How does a binder grip a surface where greasy side chains, exposed backbone and charged groups lie side by side? Each asks for a different partner, and a polar group stripped of its water needs something in return. This is the problem posed by a site formed from helices, strands and loops on sirohydrochlorin cobaltochelatase from Sulfolobales.

The target: MLGVLLVLHGSKIPEWKDVGIKYAEYLSKYFSLVEFGFLEFNKPTLSEALSNLLAKGADKIVVVPLLFATGTHFRRDIPRLLGIDNDEKKIRYMGREIEITIADPLGFDEKIGEVLVKRVNETYNKNY

The starting binder, a nanobody: EVQLVESGGGLVQAGESLRLSCAASGSTSGINGMGWYRQPPGKQREGVAAIIIVGMIWYAESVKGRFAISKANAKNTVYLQMNSLRPEDTAVYYCKVIRGFDVYWGQGTQVTVSS

Backbone model:
């Protein structure tokens, strides 16, 4: 059963939880099991989110970073927190086999570019 | 800072067993993974087994079914039970601990398996 783990970095600014909720709800339109978690600063933690997916029966987990690419540090830090910085391991949890795959960060995407264009146009039209 | 103390290595005959242990001390709050790596003679360090976030476990294919990793929760101690040892298992075995974004390594313990 596919589980989606949406990962946010977190911030000391308290409204980051609301962002996680909104994107997790969006993903839930397309996937049955969706949780979100923060790398640091905020709740839920990555550990809490992952525990919830496993408890709900997920055995194939796609970790989706809601971040633009931050280079080597980001790709290193998520595997380290998960404990899988050596790829190609068969993972077991309470007698179950688990697969974890980490998706690329957002990077460039035309859909994101469309949002940027929309923001420019809305701001320009409001002020001019 | 995390300090690691490894023990249990030695010389054994093929088919015998050994049990390694690694105790973590110091700033151990937030440890999210503990495991074992090994460096065979003339080779690069390779993963053996680990207990990772939320208690998930992995094994290298070469040791699956022969080795068992376990943890004493209250002691921040991880164990590696190595059964049916083979000469190919000869290596320096290192404990690895992950705490947040930081990685800590033990100094290693020699395991030698004679035929």
């Amino acid at each position: 059963m596919l589980g989606v783990l949406l990962v946010l970095h977190g911030s000391k600014i308290p409204e980051w939880k609301d962002v996680g909720i909104k994107y997790a709800e969006y993903l839930s339109k397309y996937f049955s099991l969706v949780e979100f978690g923060f790398l640091e600063f905020n709740k839920p933690t990555l550990s809490e989110a992952l525990s919830n997916l496993l408890a709900k029966g997920a055995d194939k987990i796609v970790v989706v970073p809601l971040l633009f690419a931050t280079g080597t540090h980001f790709r290193r830090d998520i595997p380290r927190l998960l404990g899988i910085d050596n790829d190609e391991k068969k993972i077991r949890y309470m007698g179950r086999e688990i697969e974890i795959t980490i998706a690329d960060p957002l990077g460039f995407d035309e859909k994101i570019g469309e949002v940027l264009v929309k923001r420019v146009n809305e701001t320009y039209n409001k002020n001019y | 800072e995390v300090q690691l103390v490894e023990s249990g290595g030695g010389l054994v005959q093929a088919g015998e067993s050994l049990r390694l242990s690694c105790a973590a001390s110091g700033s151990t709050s937030g440890i999210n993974g503990m495991g074992w790596y090994r460096q065979p003679p003339g080779k690069q360090r390779e993963g053996v087994a680990a207990i990772i976030i939320v208690g998930m476990i992995w094994y290298a294919e070469s040791v699956k079914g022969r080795f068992a990793i376990s943890k004493a929760n209250a002691k921040n101690t991880v164990y590696l039970q190595m059964n049916s040892l083979r000469p190919e298992d000869t290596a320096v075995y290192y404990c690895k601990v992950i705490r947040g974004f930081d990685v800590y390594w033990g100094q290693g313990t020699q395991v030698t398996v004679s035929s």

Residues are numbered sequentially along each chain, not by an antibody scheme. All structures here are predicted, and the effect of each swap is judged from a computed score for the interface, not from measurement. Every variant is built on the best design so far and compared with it.

## Variant 1: an acid and a longer branch

N32D/V54I is predicted to weaken binding severely. In the starting design, binder N32 in CDR1 hydrogen-bonds to the backbone of target L81, while V54 in CDR2 rests against target S47 and L50. The variant has no reliable bound structure. Aspartate cannot donate a hydrogen bond as asparagine does, and isoleucine needs more room than valine, so either swap could be responsible.

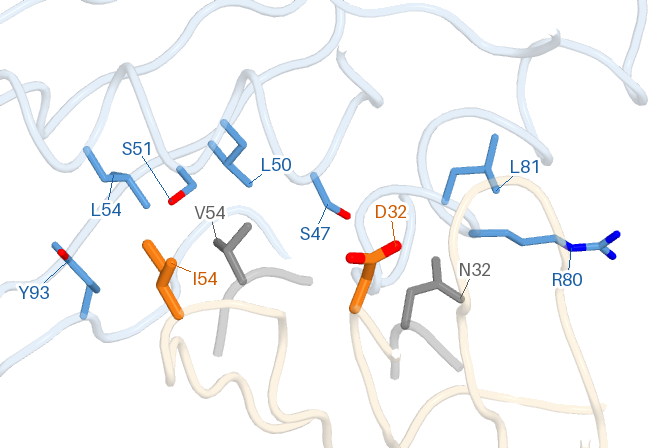
N32D/V54I near target S47, L50 and L81, with old side chains in gray, new ones in orange and target residues in blue. Each close-up shows one of several predicted models, with close polar atoms joined by dashes; the discussion ignores those that don't recur across predictions.

## Variant 2: a ring at position 56

With M56W, computed binding drops sharply. The binder's methionine, in CDR2, lies among target L54, I91, Y93 and I100, and its replacement leaves the complex without a dependable model. A flexible chain can mold itself to this hydrophobic patch, whereas a broad, rigid indole probably cannot.

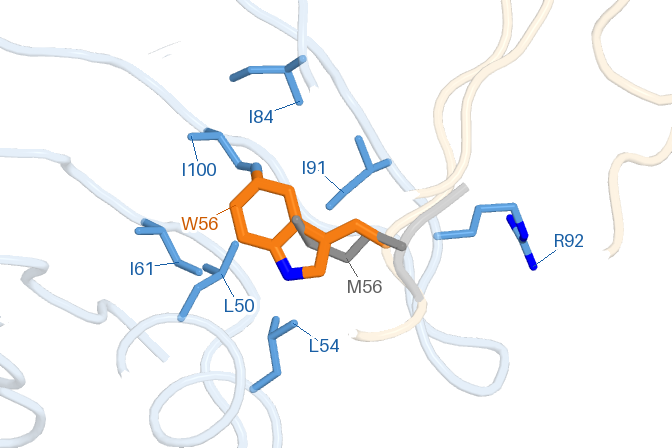
M56W among target L50, L54, I91 and I100.

## Variant 3: beside a target strand

G55E/I57Y is far inferior by the score. Binder G55 originally grazes target Y93, and I57 makes a backbone-to-backbone hydrogen bond with target R92. No convincing arrangement emerges after the swaps. The added charge or bulk may disturb this pairing, and the starting design stays in place.

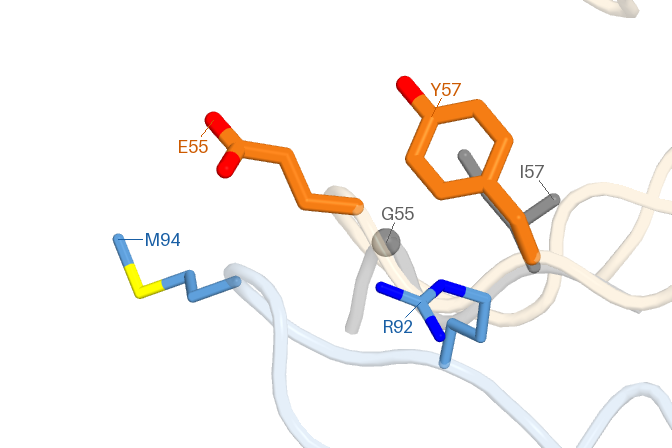
G55E/I57Y beside target R92 and M94.

## Variant 4: two glycines replaced

G33R/G55N is predicted to strengthen binding. Binder G33, in CDR1, has no lasting contact, but arginine lies against target G83, hydrogen-bonds to its backbone and forms salt bridges with target D85 and E88. Binder N55 only brushes target R92. Nearby, binder N32 gains a bond to the backbone of target R80, and W58 loses its bond to target G83.

A long cation suits this acidic loop and is the likelier source of the gain, though the swaps are not tested apart. Both are carried forward.

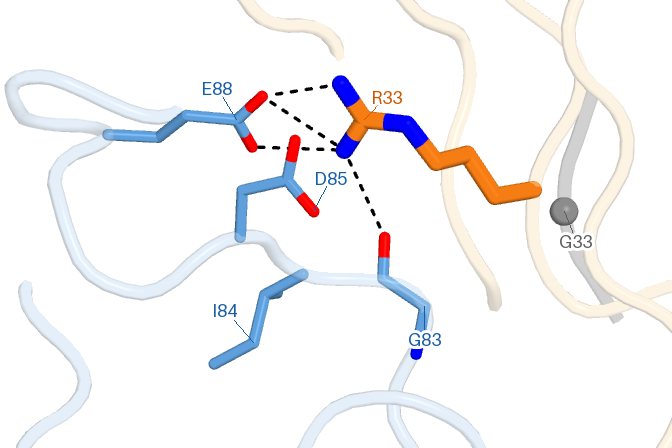
G33R with target G83, I84, D85 and E88.

## Variant 5: a longer amide and a phenol

Predicted binding is reduced by N32Q/F101Y. Binder Q32 keeps the asparagine's bond to the target R80 backbone and its contact with L81. In CDR3, Y101 retains the phenylalanine's contacts with target D77, R80 and L81 and adds a hydrogen bond to the backbone of target L39. These contacts do not explain the decline.

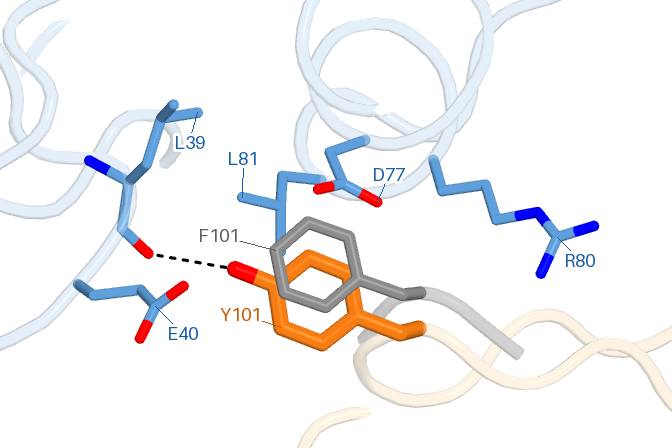
F101Y among target L39, E40, D77, R80 and L81.

## Variant 6: the phenol alone

F101Y leaves predicted binding essentially unchanged and is not adopted. The bond to target L39 appears again, perhaps only repaying the cost of taking a hydroxyl out of water. By inference, the previous loss comes from N32Q, whose longer amide may fit less comfortably.

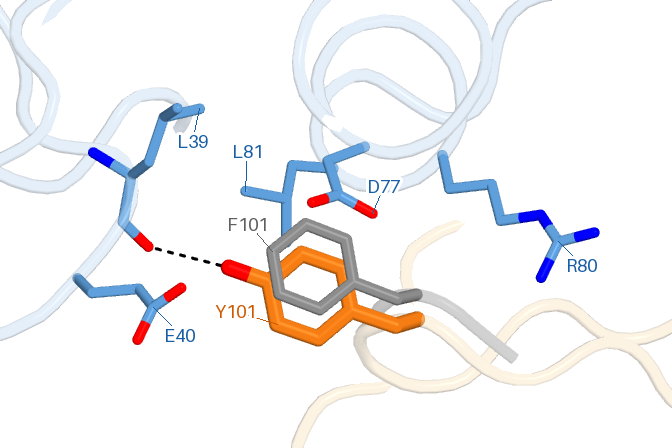
F101Y on its own, near target L39, D77 and L81.

## Variant 7: a shorter branch and a cation

Computed binding goes up with I53V/F101R. Binder V53, in CDR2, still touches target S47 and L82 but gives up L50. R101 preserves the ring's contacts, bonds to the target L39 backbone and forms salt bridges with target E40 and D77. Elsewhere, binder R33 loses its bridge to target D85.

Arginine plausibly fits because its hydrocarbon stem can cover target L81 while its tip meets the acids. The share of each swap is unknown, and both enter the best design so far.

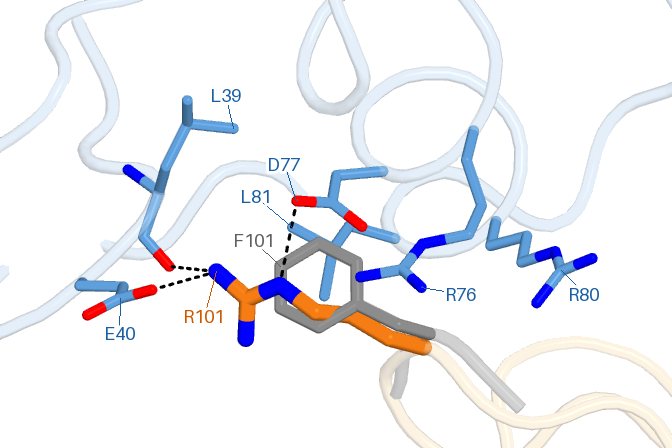
F101R among target L39, E40, D77, R80 and L81.

## Variant 8: a charge reversal

R33E/I52V is predicted to impair binding greatly. Beforehand, binder R33 engages target G83 and E88, and I52 in CDR2 sits against target G83 and I91; afterward, the binder cannot be placed with confidence. Glutamate would face an acidic loop, making repulsion a reasonable suspect, though valine may also leave a gap.

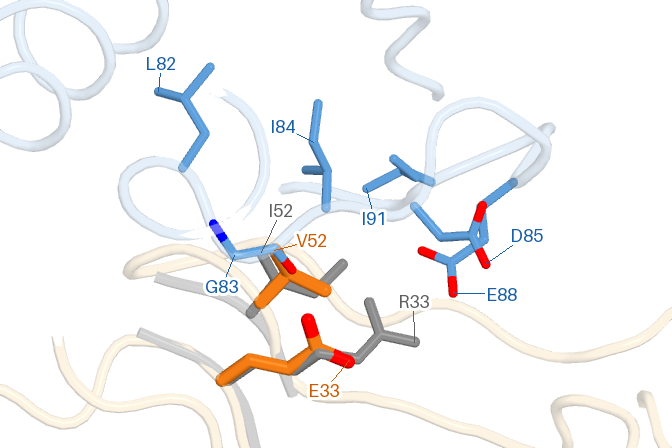
R33E/I52V laid onto the earlier design's pose, near target G83, D85, E88 and I91.

## Variant 9: two hydrophobes in CDR3

Under G100L/R101F, computed binding goes down. Binder L100, like the glycine, only skims target R80 and L81. F101 keeps its hold on target D77, R80 and L81, but both salt bridges and the bond to L39 disappear. This supports a role for the charge, although the leucine could contribute to the loss.

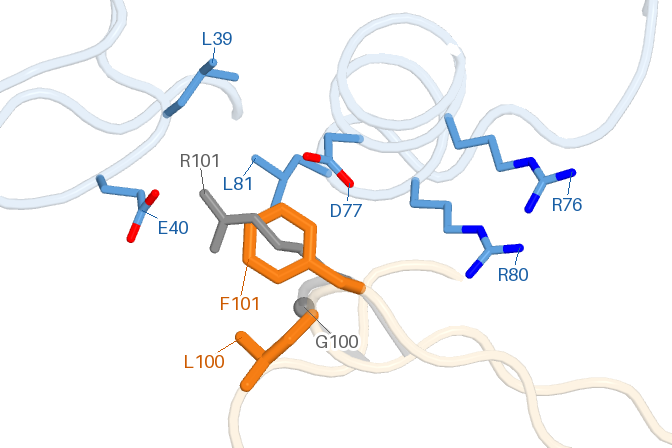
G100L/R101F near target E40, D77, R80 and L81.

## Variant 10: two tyrosines

N32Y/D102Y reduces predicted binding by a wide margin. Binder Y32 still touches target L81 but lacks the hydrogen bond to the R80 backbone. Position 102 in CDR3 hardly meets target R80 with either side chain. Neighboring contacts shift too, with binder V53 leaving target L82. Trading a compact amide for a ring is a plausible cause, but is not isolated.

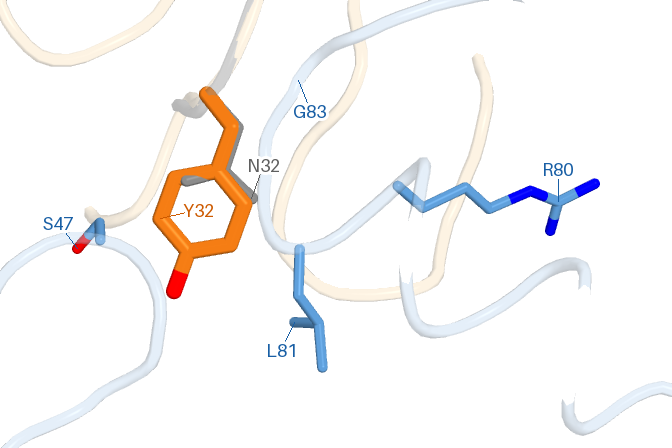
N32Y near target R80, L81 and G83.

## Variant 11: two histidines

R33H/W58H makes computed binding fall steeply, and no trustworthy complex results. Besides the links of binder R33 to target G83 and E88, the swaps put at risk those of W58 in CDR2, which lies on target E88 and I91 and bonds to the K89 backbone. Histidine is shorter than arginine, smaller than tryptophan and mostly neutral, so it may fall short in either role.

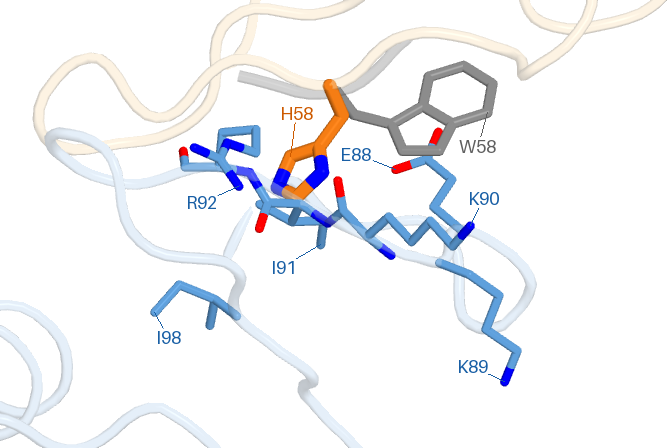
W58H laid onto the earlier design's pose, near target E88, K89 and I91.

## Variant 12: a hydroxyl at position 100

With G100S, predicted binding stays about level. The binder's serine makes the same glancing contact with target R80 and L81, suggesting that a small side chain is tolerated here but has little to do. Glycine is retained.

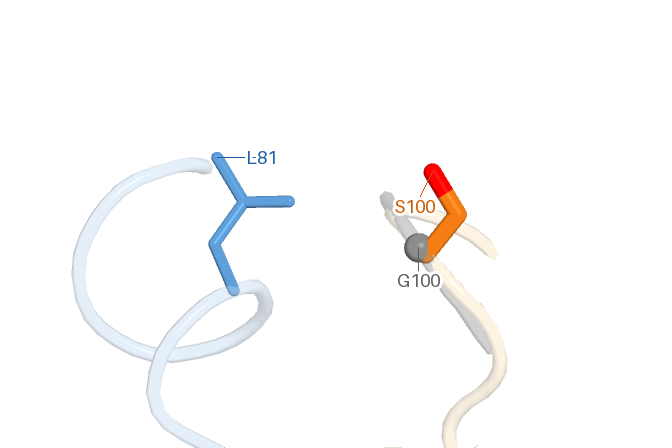
G100S beside target L81.

## Variant 13: proline and phenylalanine

By the score, N32P/I98F is much inferior. Binder P32 touches target G83 instead of bonding to R80 and resting on L81. In CDR3, binder F98 extends the isoleucine's contact with target R80 to G83 and D85, while V54 loses target L50. Proline has no hydrogen-bond donor, and the ring may crowd the loop; either could outweigh the wider contact.

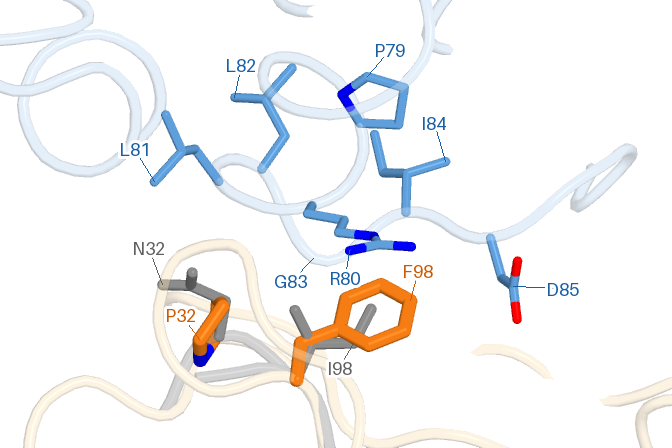
N32P/I98F along the target stretch from P79 to D85.

## Variant 14: leucine at position 54

V54L is predicted to improve binding. The binder's leucine meets target L50 and S51, just as valine does, while binder M56 loses contact with target L50, L54 and I100. The contacts offer no clear explanation, although leucine branches farther from the backbone and may sit better against the helix. The swap joins the best design so far.

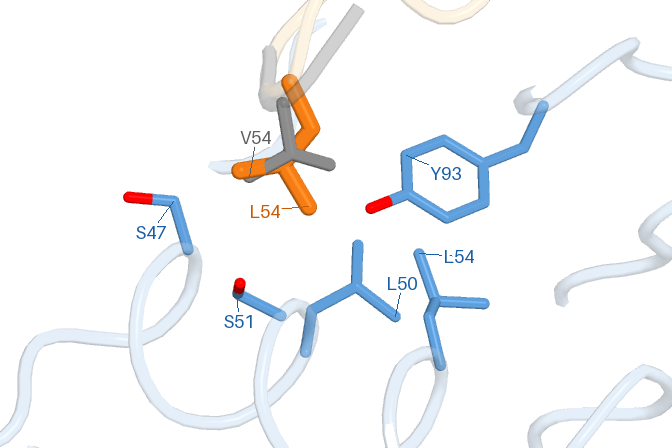
V54L near target S47, L50, S51, L54 and Y93.

## Variant 15: an indole at position 96

K96W is predicted to weaken binding drastically. Binder K96, at the base of CDR3, forms a salt bridge with target D85, and the tryptophan variant finds no credible docking position. Lost charge pairing, added bulk or both may be the cause.

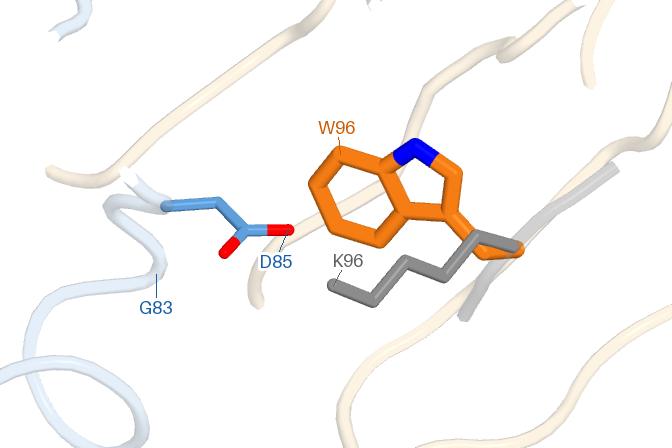
K96W laid onto the earlier design's pose, near target G83 and D85.

## Variant 16: histidine at position 33

For R33H alone, computed binding goes far down. The binder's histidine still touches target G83 and bonds to its backbone, but the salt bridge to E88 is gone. Binder W58 also loses its bond to target K89, and framework residue E61 its bridge to target K90. Arginine's reach and charge therefore seem to help hold this whole loop.

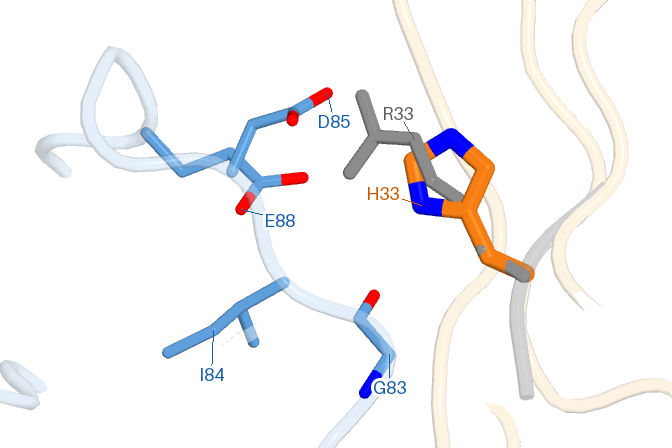
R33H with target G83, I84, D85 and E88.

## Variant 17: an amide and an imidazole

I52N/R101H greatly impairs predicted binding. Binder N52 gains a hydrogen bond to the target G83 backbone but leaves I91. H101 hydrogen-bonds to target D77, yet lacks the salt bridges to E40 and D77 and the bond to L39. Binder V53 also slips off target S47 and L82. The new hydrogen bonds apparently cannot replace the lost packing and charge pairing.

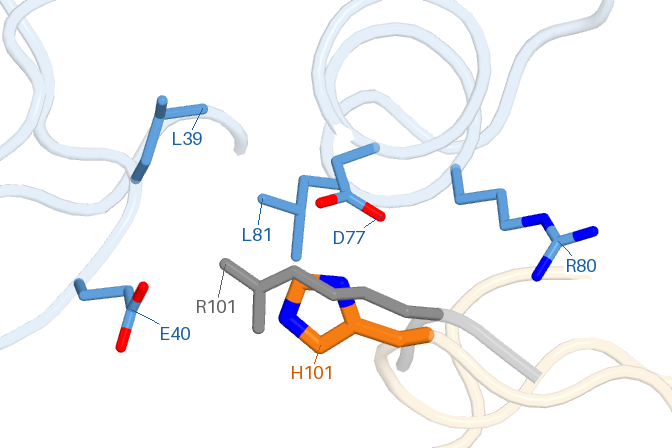
R101H near target L39, E40, D77 and L81.

## Variant 18: two branched side chains

R33I/K96V brings a large drop in computed binding, with no well-defined complex. The swaps remove the binder cations that pair with target E88 and D85, respectively. Short hydrocarbon side chains offer these acids nothing in place of water, which probably accounts for the loss.

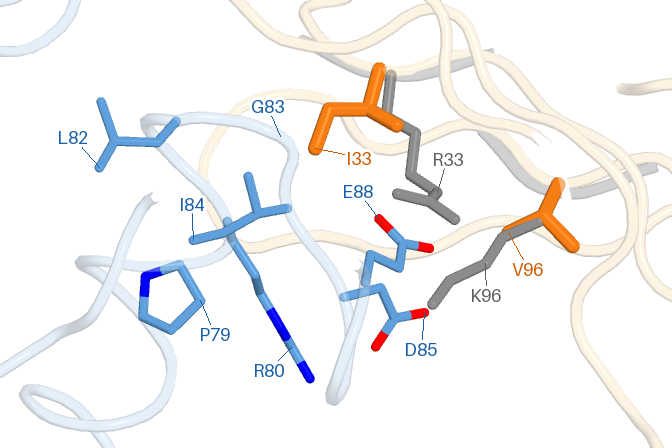
R33I/K96V laid onto the earlier design's pose, near target G83, D85 and E88.

## What the target asks of a binder

The best design overall is variant 14, which carries G33R/I53V/V54L/G55N/F101R. It is far superior to the start by the score, and its interface is modelled with confidence.

Its sequence: EVQLVESGGGLVQAGESLRLSCAASGSTSGINRMGWYRQPPGKQREGVAAIIVLNMIWYAESVKGRFAISKANAKNTVYLQMNSLRPEDTAVYYCKVIRGRDVYWGQGTQVTVSS

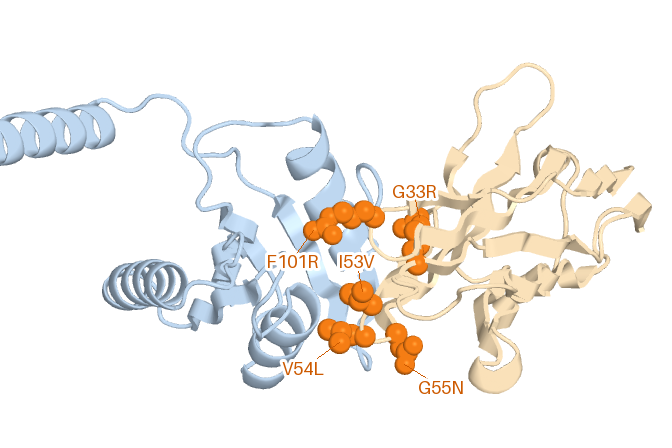
The final complex, with the target in pale blue, the binder in pale orange and side chains that differ from the start as orange spheres.

The predictions favor long cations facing the target's acids: binder R33 at E88, K96 at D85, and R101 at E40 and D77. The evidence is most direct at 33 and 96, where single swaps are costly. In the binder's framework, Y37 adds a hydrogen bond to target D85, and E61 pairs with target K90.

On the hydrophobic side, they favor aliphatic side chains of moderate size: binder I52 against target G83 and I91, V53 against S47 and L82, L54 against L50 and S51, and flexible M56 against I91 and Y93. Binder W58 covers target E88 and I91, while I98 and V103 flank target R80. The target's exposed backbone is met by the compact amide of binder N32 at R80 and by the main chain of binder I57 at R92, though several of these preferences rest on paired swaps or on the model alone.

The predictions argue against tryptophan at binder positions 56 and 96, histidine or other substitutes for the arginine at 33, and replacing the asparagine at 32. An extra hydrogen bond is not enough in itself: this site appears to reward side chains whose charge, reach and shape all match the surface opposite.